User: The target is small ribosomal subunit protein uS10 from Candidatus Karelsulcia muelleri.

Target sequence: MLNYKIKIKAFDGFVLNISVIQIMNYISKNNIKGNGPIHLPTKKKIYTILRSPHVHKKSREQFKLYIHQRFFFVYNVKYNVLKKIYIPSCVKLEITKIC

Starting nanobody, numbered sequentially: QVQLVESGGSLVQPGGSLRLSCAASGRTSNLDTMGWFRQAPGKEREFVAAINEDGGRTNYADSAKGRFTLSRDNTKNTVYLQMNSLKPDDTAVYYCAAQWFNLTEFLDQYFSYWGQGTQVTVSS

Backbone model:
Amino acid sequence: MLNYKIKIKAFDGFVLNISVIQIMNYISKNNIKGNGPIHLPTKKKIYTILRSPHVHKKSREQFKLYIHQRFFFVYNVKYNVLKKIYIPSCVKLEITKIC
Amino acid sequence: QVQLVESGGSLVQPGGSLRLSCAASGRTSNLDTMGWFRQAPGKEREFVAAINEDGGRTNYADSAKGRFTLSRDNTKNTVYLQMNSLKPDDTAVYYCAAQWFNLTEFLDQYFSYWGQGTQVTVSS
């Protein structure tokens, strides 16, 4: 049994909040000790798309993506228990061992 | 498999004091967070105070700071809310809440266990 950091990321803050609740329910059900949820600053990424030349006019378009993040510390738990956490597929889950 | 039972709710005059208690029973050895919420008629349930295991960290809502004191008796698995300088605005049903996990945010949906509530009325 080891200690882990559970980090979740999503482009949609609402979906991320749903995932936080799902993890809290799982933690409670499995009597897992830990700390959280801890809020990380939202990251902004800007993507520029060039449109194909056409008869009329060229333009640039920019898209902003916001990455919402949360993490939990969990203690004295087996990795196989953490692997069974279910969250929506649009939410990225990262589990990292901590010493 | 955890039960929370509140007691101590009463009618008091403004400026008075009241001590609420919440006893946990069942599988209680690892309740890392215990605290209090309240709900006044026609309002949403709001956070009042929470204490983590060891009794070292307490957190209070702004409305409670300086007037309310939360303490925990680990030998009885019981938390106490000492409420001083009570105001009519403190009138509400007070709910005990608990979680296995050491919470850093105190939203009501993060607590897994709830008592049935105890009525506190502050009225002249």

Model: All structures and binding effects here are computed rather than measured.

User: Is the nanobody variant R57S/N102Y/E105D a poorer binder than the starting template?

Model: Yes, it is predicted to be poorer. In the template's CDR3, N102 pairs its backbone with target G34 and G36 and hydrogen-bonds to target N35. Binder E105 grazes target P37 and H39, while R57 in CDR2 makes no lasting contact. The variant has no reliable pose, so the cause is unclear.

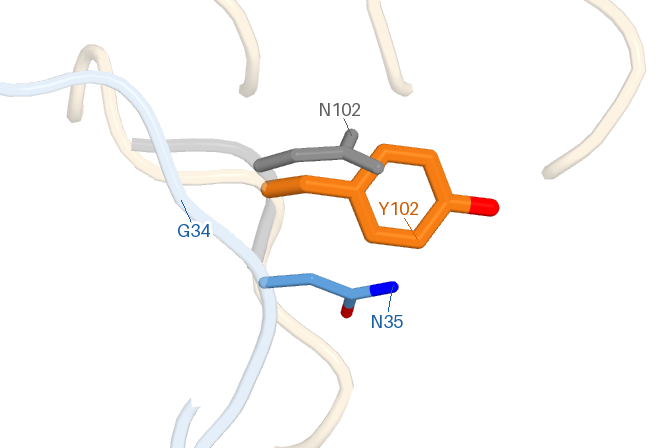
N102Y near target G34 and N35, with the old side chain gray, the new one orange and target residues blue. Dashes in these pictures mark polar contacts in a single prediction; some don't hold up in repeat predictions, and the text doesn't count them.

User: Should R27S go into affinity maturation?

Model: Optional; predicted binding seems unaffected. Serine gives up this CDR1 arginine's hydrogen bond to target N31, which suggests that the bond contributes little. The template keeps R27.

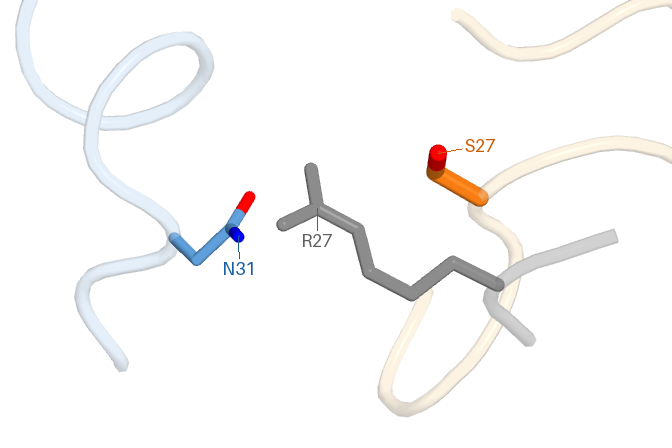
R27S beside target N31.

User: Would R27Y/W100N/Y113L lose grip on the target?

Model: Yes, its modelled grip loosens greatly. In the template, R27 and W100 both hydrogen-bond to target N31, and Y113 brushes target S28. The variant cannot be placed with confidence, and this step singles out none of the mutations.

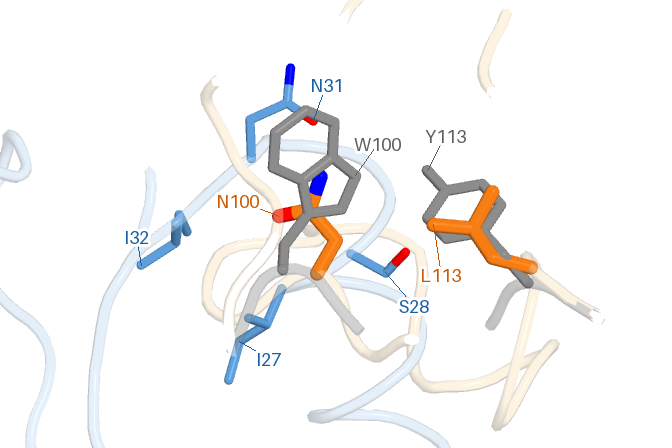
W100N and Y113L laid onto the template's pose, with target I27, S28, N31 and I32.

User: Give a verdict on L103P: tighter, looser or the same?

Model: Looser, by prediction. Binder L103 rests against target M24, while the proline variant has no dependable pose. Proline restricts the backbone and may distort the CDR3 stretch that pairs with target G34 and G36.

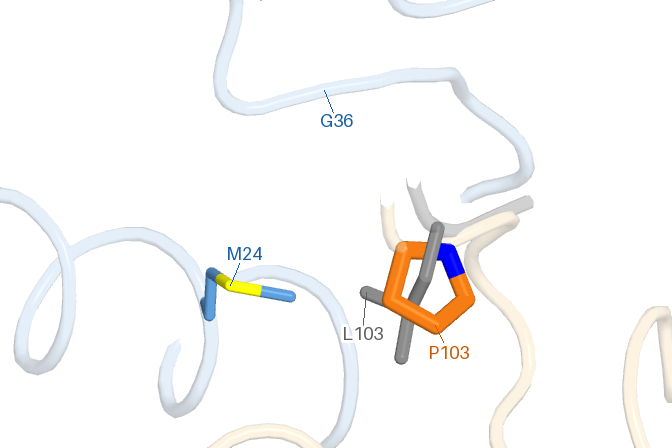
L103P near target M24 and G36.

User: Tag F101E as better, worse or a tie.

Model: Worse, as computed. Binder F101 nestles against target M24, I27, F72 and the loop from K33 to G36. No convincing pose emerges with glutamate, plausibly because burying a charge against this partly hydrophobic patch is costly.

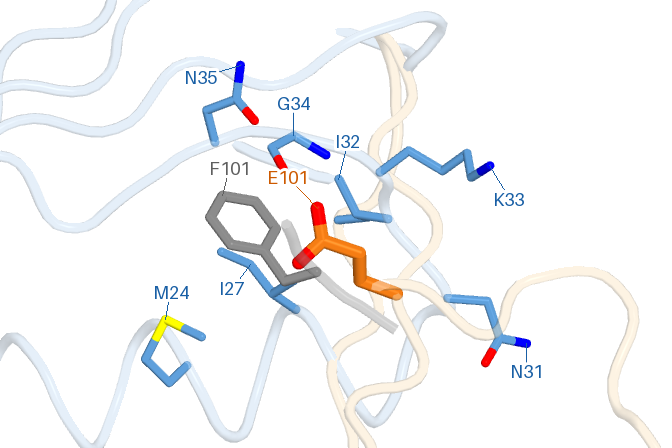
F101E laid onto the template's pose, near target M24, I27 and N31 through N35.

User: Is F101S a poorer binder than the template?

Model: Yes, it is expected to be poorer, and its pose is also uncertain. Serine is uncharged, so the problem shared by both replacements is probably the loss of the large nonpolar ring.

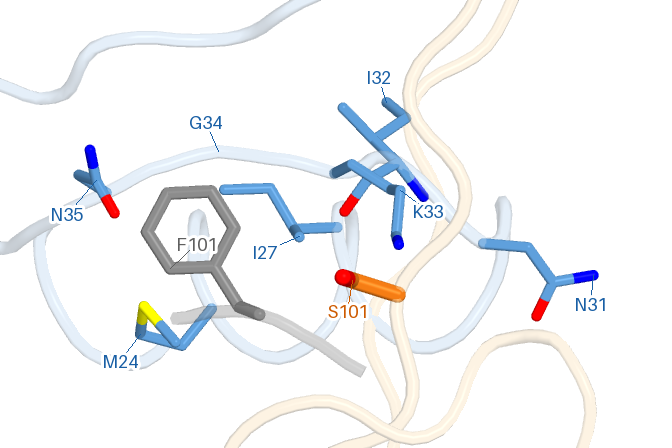
F101S laid onto the template's pose, near target M24, I27 and N31 through N35.

User: Does W100N belong in an affinity-maturation round?

Model: Yes; it seems to boost predicted binding greatly. Asparagine keeps the hydrogen bond to target N31 and gives up tryptophan's packing there. Those contacts do not explain the gain, though a smaller polar residue may let CDR3 settle closer to the target loop. W100N joins the template.

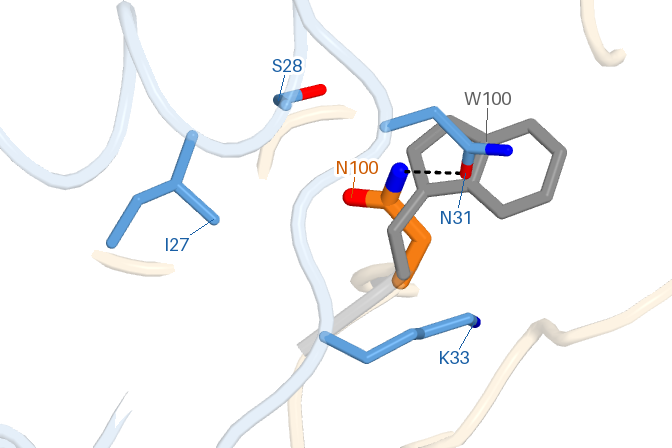
W100N among target I27, S28, N31 and K33.

User: If Q109E/S112A were made, would it lose grip?

Model: No, its grip is predicted to tighten. Binder E109 lies against target I21 just as glutamine does, while A112 loses serine's hydrogen bond to target S28 and only skims it. The contacts offer no clear reason, and neither mutation is tested alone. Both enter the template.

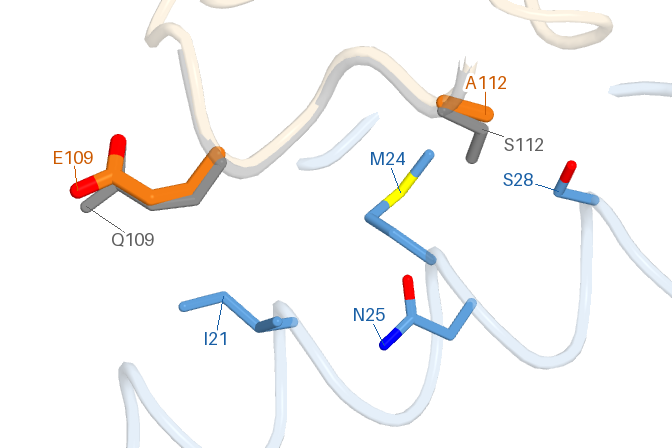
Q109E/S112A alongside target I21, M24, N25 and S28.

User: Tighter, looser or the same for L103M/T104D?

Model: Looser in the model. Binder M103 preserves the contact with target M24. D104 leans on target I38, but loses threonine's backbone pairing with target G36 and its hydrogen bond to the P37 backbone. New contacts, from binder E105 to target R70 and from binder E109 and Y110 to target N17, apparently do not compensate. Either mutation could be responsible.

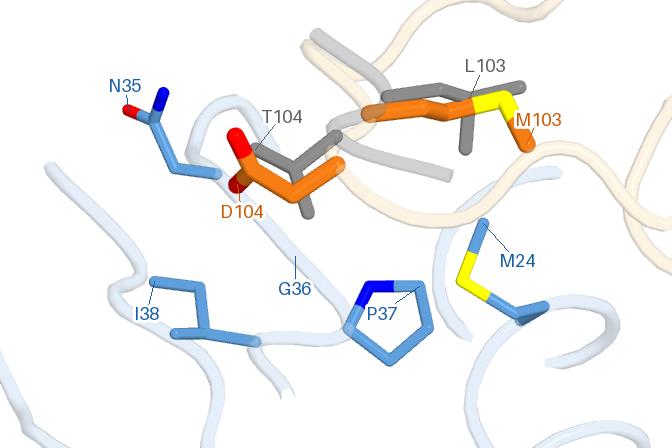
L103M/T104D with target M24 and N35 through I38.

User: Is T104Y better, worse or a tie?

Model: Worse, by prediction. Tyrosine spreads over target N35, G36 and I38, but threonine's hydrogen bonds to the target backbone disappear. Binder N30 also loses its backbone bond to target K33, binder L103 its contact with target M24, and binder E105 its salt bridge to target R70. In this template, the added packing seems not to repay those losses.

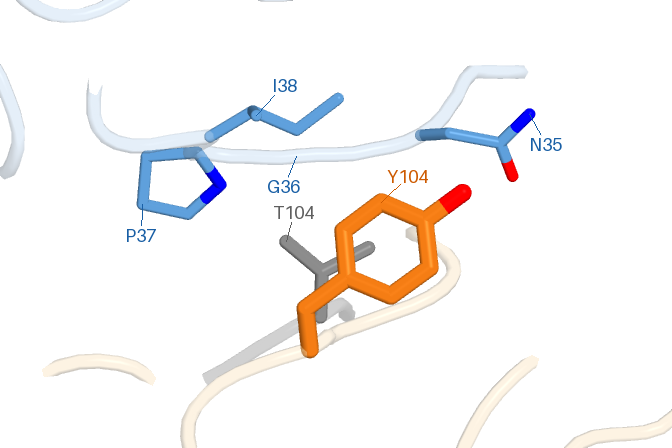
T104Y beside target N35, G36, P37 and I38.

User: Does Q99V/N100D/Y113L bind more poorly than the template?

Model: Yes, it is predicted to bind far more poorly, in a different pose. Binder position 99 moves from target M24 to I21, and L113 loses tyrosine's light touch on target S28. Binder N100 hydrogen-bonds to target N31 and the S28 backbone, whereas D100 holds no stable contact. Aspartate lacks asparagine's side-chain hydrogen-bond donor, which may matter, but this step does not isolate it.

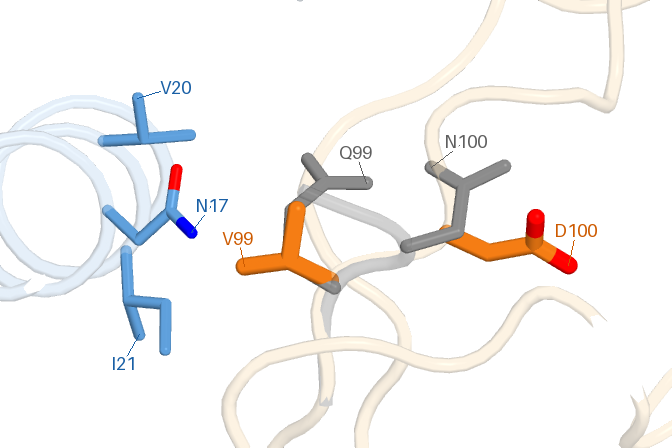
Q99V and N100D, with the old binder laid onto the new pose, near target N17, V20 and I21.

User: Should D32N be taken into affinity maturation?

Model: No; it seems to undermine computed binding. D32 in CDR1 forms a salt bridge with target K33, and the neutral asparagine makes no persistent contact. The links from binder N30, L103 and E105 to target K33, M24 and R70, respectively, also go. Since the two side chains are similar in size, the charge is probably what counts.

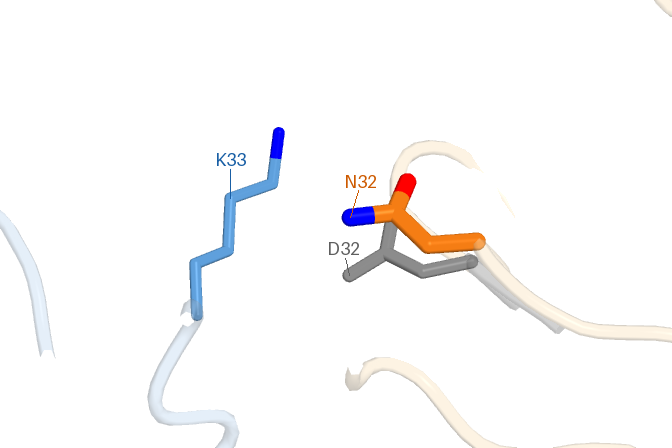
D32N beside target K33.

User: Would N30Q loosen the grip?

Model: No, the predicted grip stays about the same. Binder N30 touches and hydrogen-bonds to target N31 and K33, while the longer glutamine only grazes K33. Those contacts appear dispensable, though the template keeps N30.

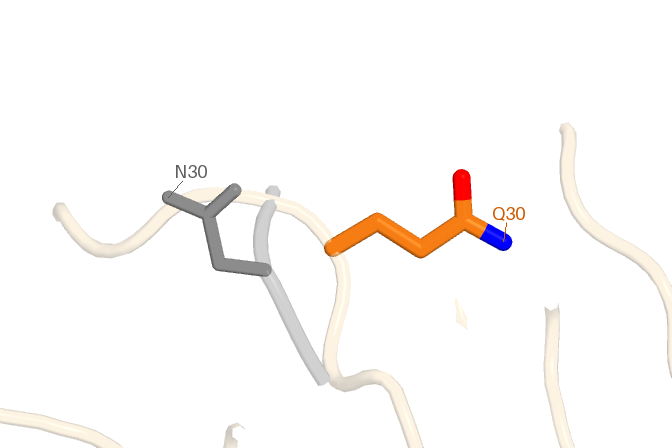
N30Q, with the old binder laid onto the new pose and no target residue close enough to draw.

User: What is the verdict on E105S: tighter, looser or the same?

Model: Looser, as modelled. Serine trades the salt bridge with target R70 for a hydrogen bond to target H39. Binder E53 gains a salt bridge to target K33, but binder N30 and N100 lose hydrogen bonds to target K33 and N31, respectively. Glutamate's reach or charge may suit this site better.

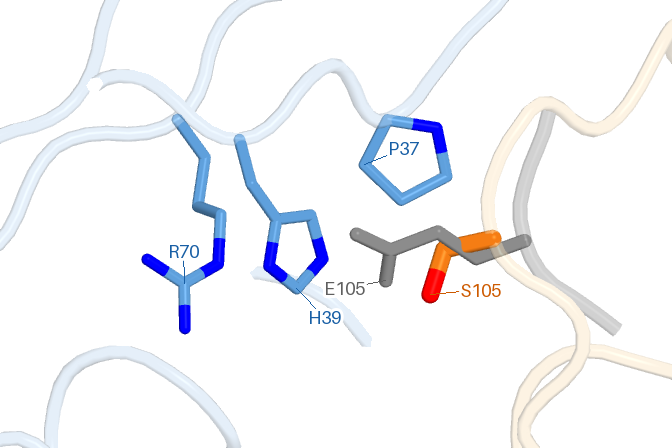
E105S near target P37, H39 and R70.

User: Tag Q99T/N102T/T104Y: better, worse or tie?

Model: Better, by prediction. Binder T99 gives up glutamine's contact with target M24 and brushes S28, while binder T102 retains the backbone pairing with target G34 and G36. Binder Y104 again covers target N35, G36 and I38, and now also hydrogen-bonds to N35. Among other shifts, binder E53 gains a salt bridge to target K33 and binder N100 loses its bond to target N31.

Since T104Y alone is unfavorable, its companions may help it fit or simply outweigh its cost. All three enter the template.

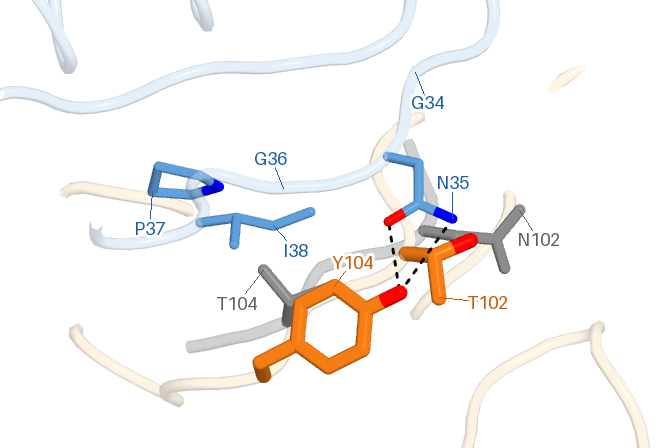
N102T and T104Y along target G34 through I38.

User: Is N100W/Y110V a poorer binder than this template?

Model: Yes, far poorer in the prediction. Binder N100 fits against target S28 and I32, hydrogen-bonding to their backbones and that of G34, while binder Y110 lies on target M24 and P37. The variant has no trustworthy pose. Tryptophan may crowd the site, consistent with the earlier W100N step, but shrinking Y110 could also contribute.

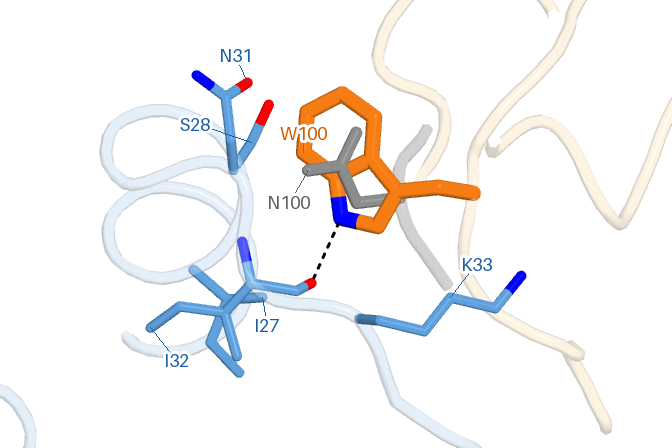
N100W among target I27, S28, N31, I32 and K33.

User: Which design comes out best, and what does this target want from a binder?

Model: The best carries Q99T/W100N/N102T/T104Y/Q109E/S112A, all in CDR3. It is predicted to bind far better than the start, with a confidently modelled interface.

Its sequence: QVQLVESGGSLVQPGGSLRLSCAASGRTSNLDTMGWFRQAPGKEREFVAAINEDGGRTNYADSAKGRFTLSRDNTKNTVYLQMNSLKPDDTAVYYCAATNFTLYEFLDEYFAYWGQGTQVTVSS

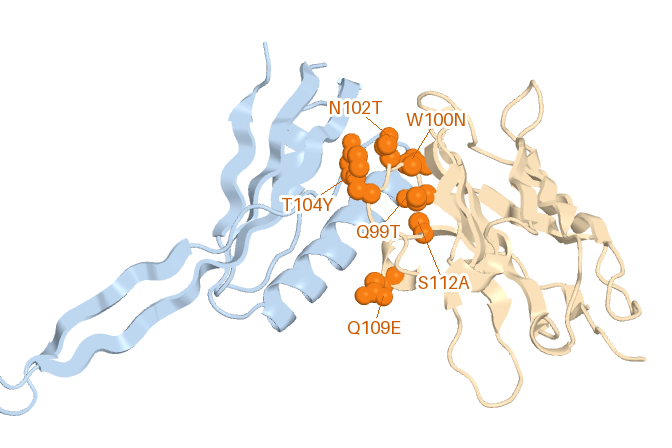
The whole final complex, with the target pale blue, the binder pale orange and side chains that differ from the start as orange spheres.

The predictions favor a CDR3 whose backbone pairs with target G34 and G36 through positions 100 and 102. They favor a compact asparagine at 100, the clearest single gain, and a large nonpolar F101 against target M24, I27 and F72. Asparagine or threonine maintains the pairing at 102, and tyrosine at 104 is favored only alongside T99 and T102.

Around that core, they favor acidic binder residues: D32 facing target K33, and E105 near target H39 or R70. Binder E109 and A112 are supported as a pair, while positions 27 and 30 tolerate serine and glutamine, respectively. The changes to avoid, by prediction, are tryptophan at 100, a small or charged residue at 101, proline at 103, and removing the charge at 32 or 105.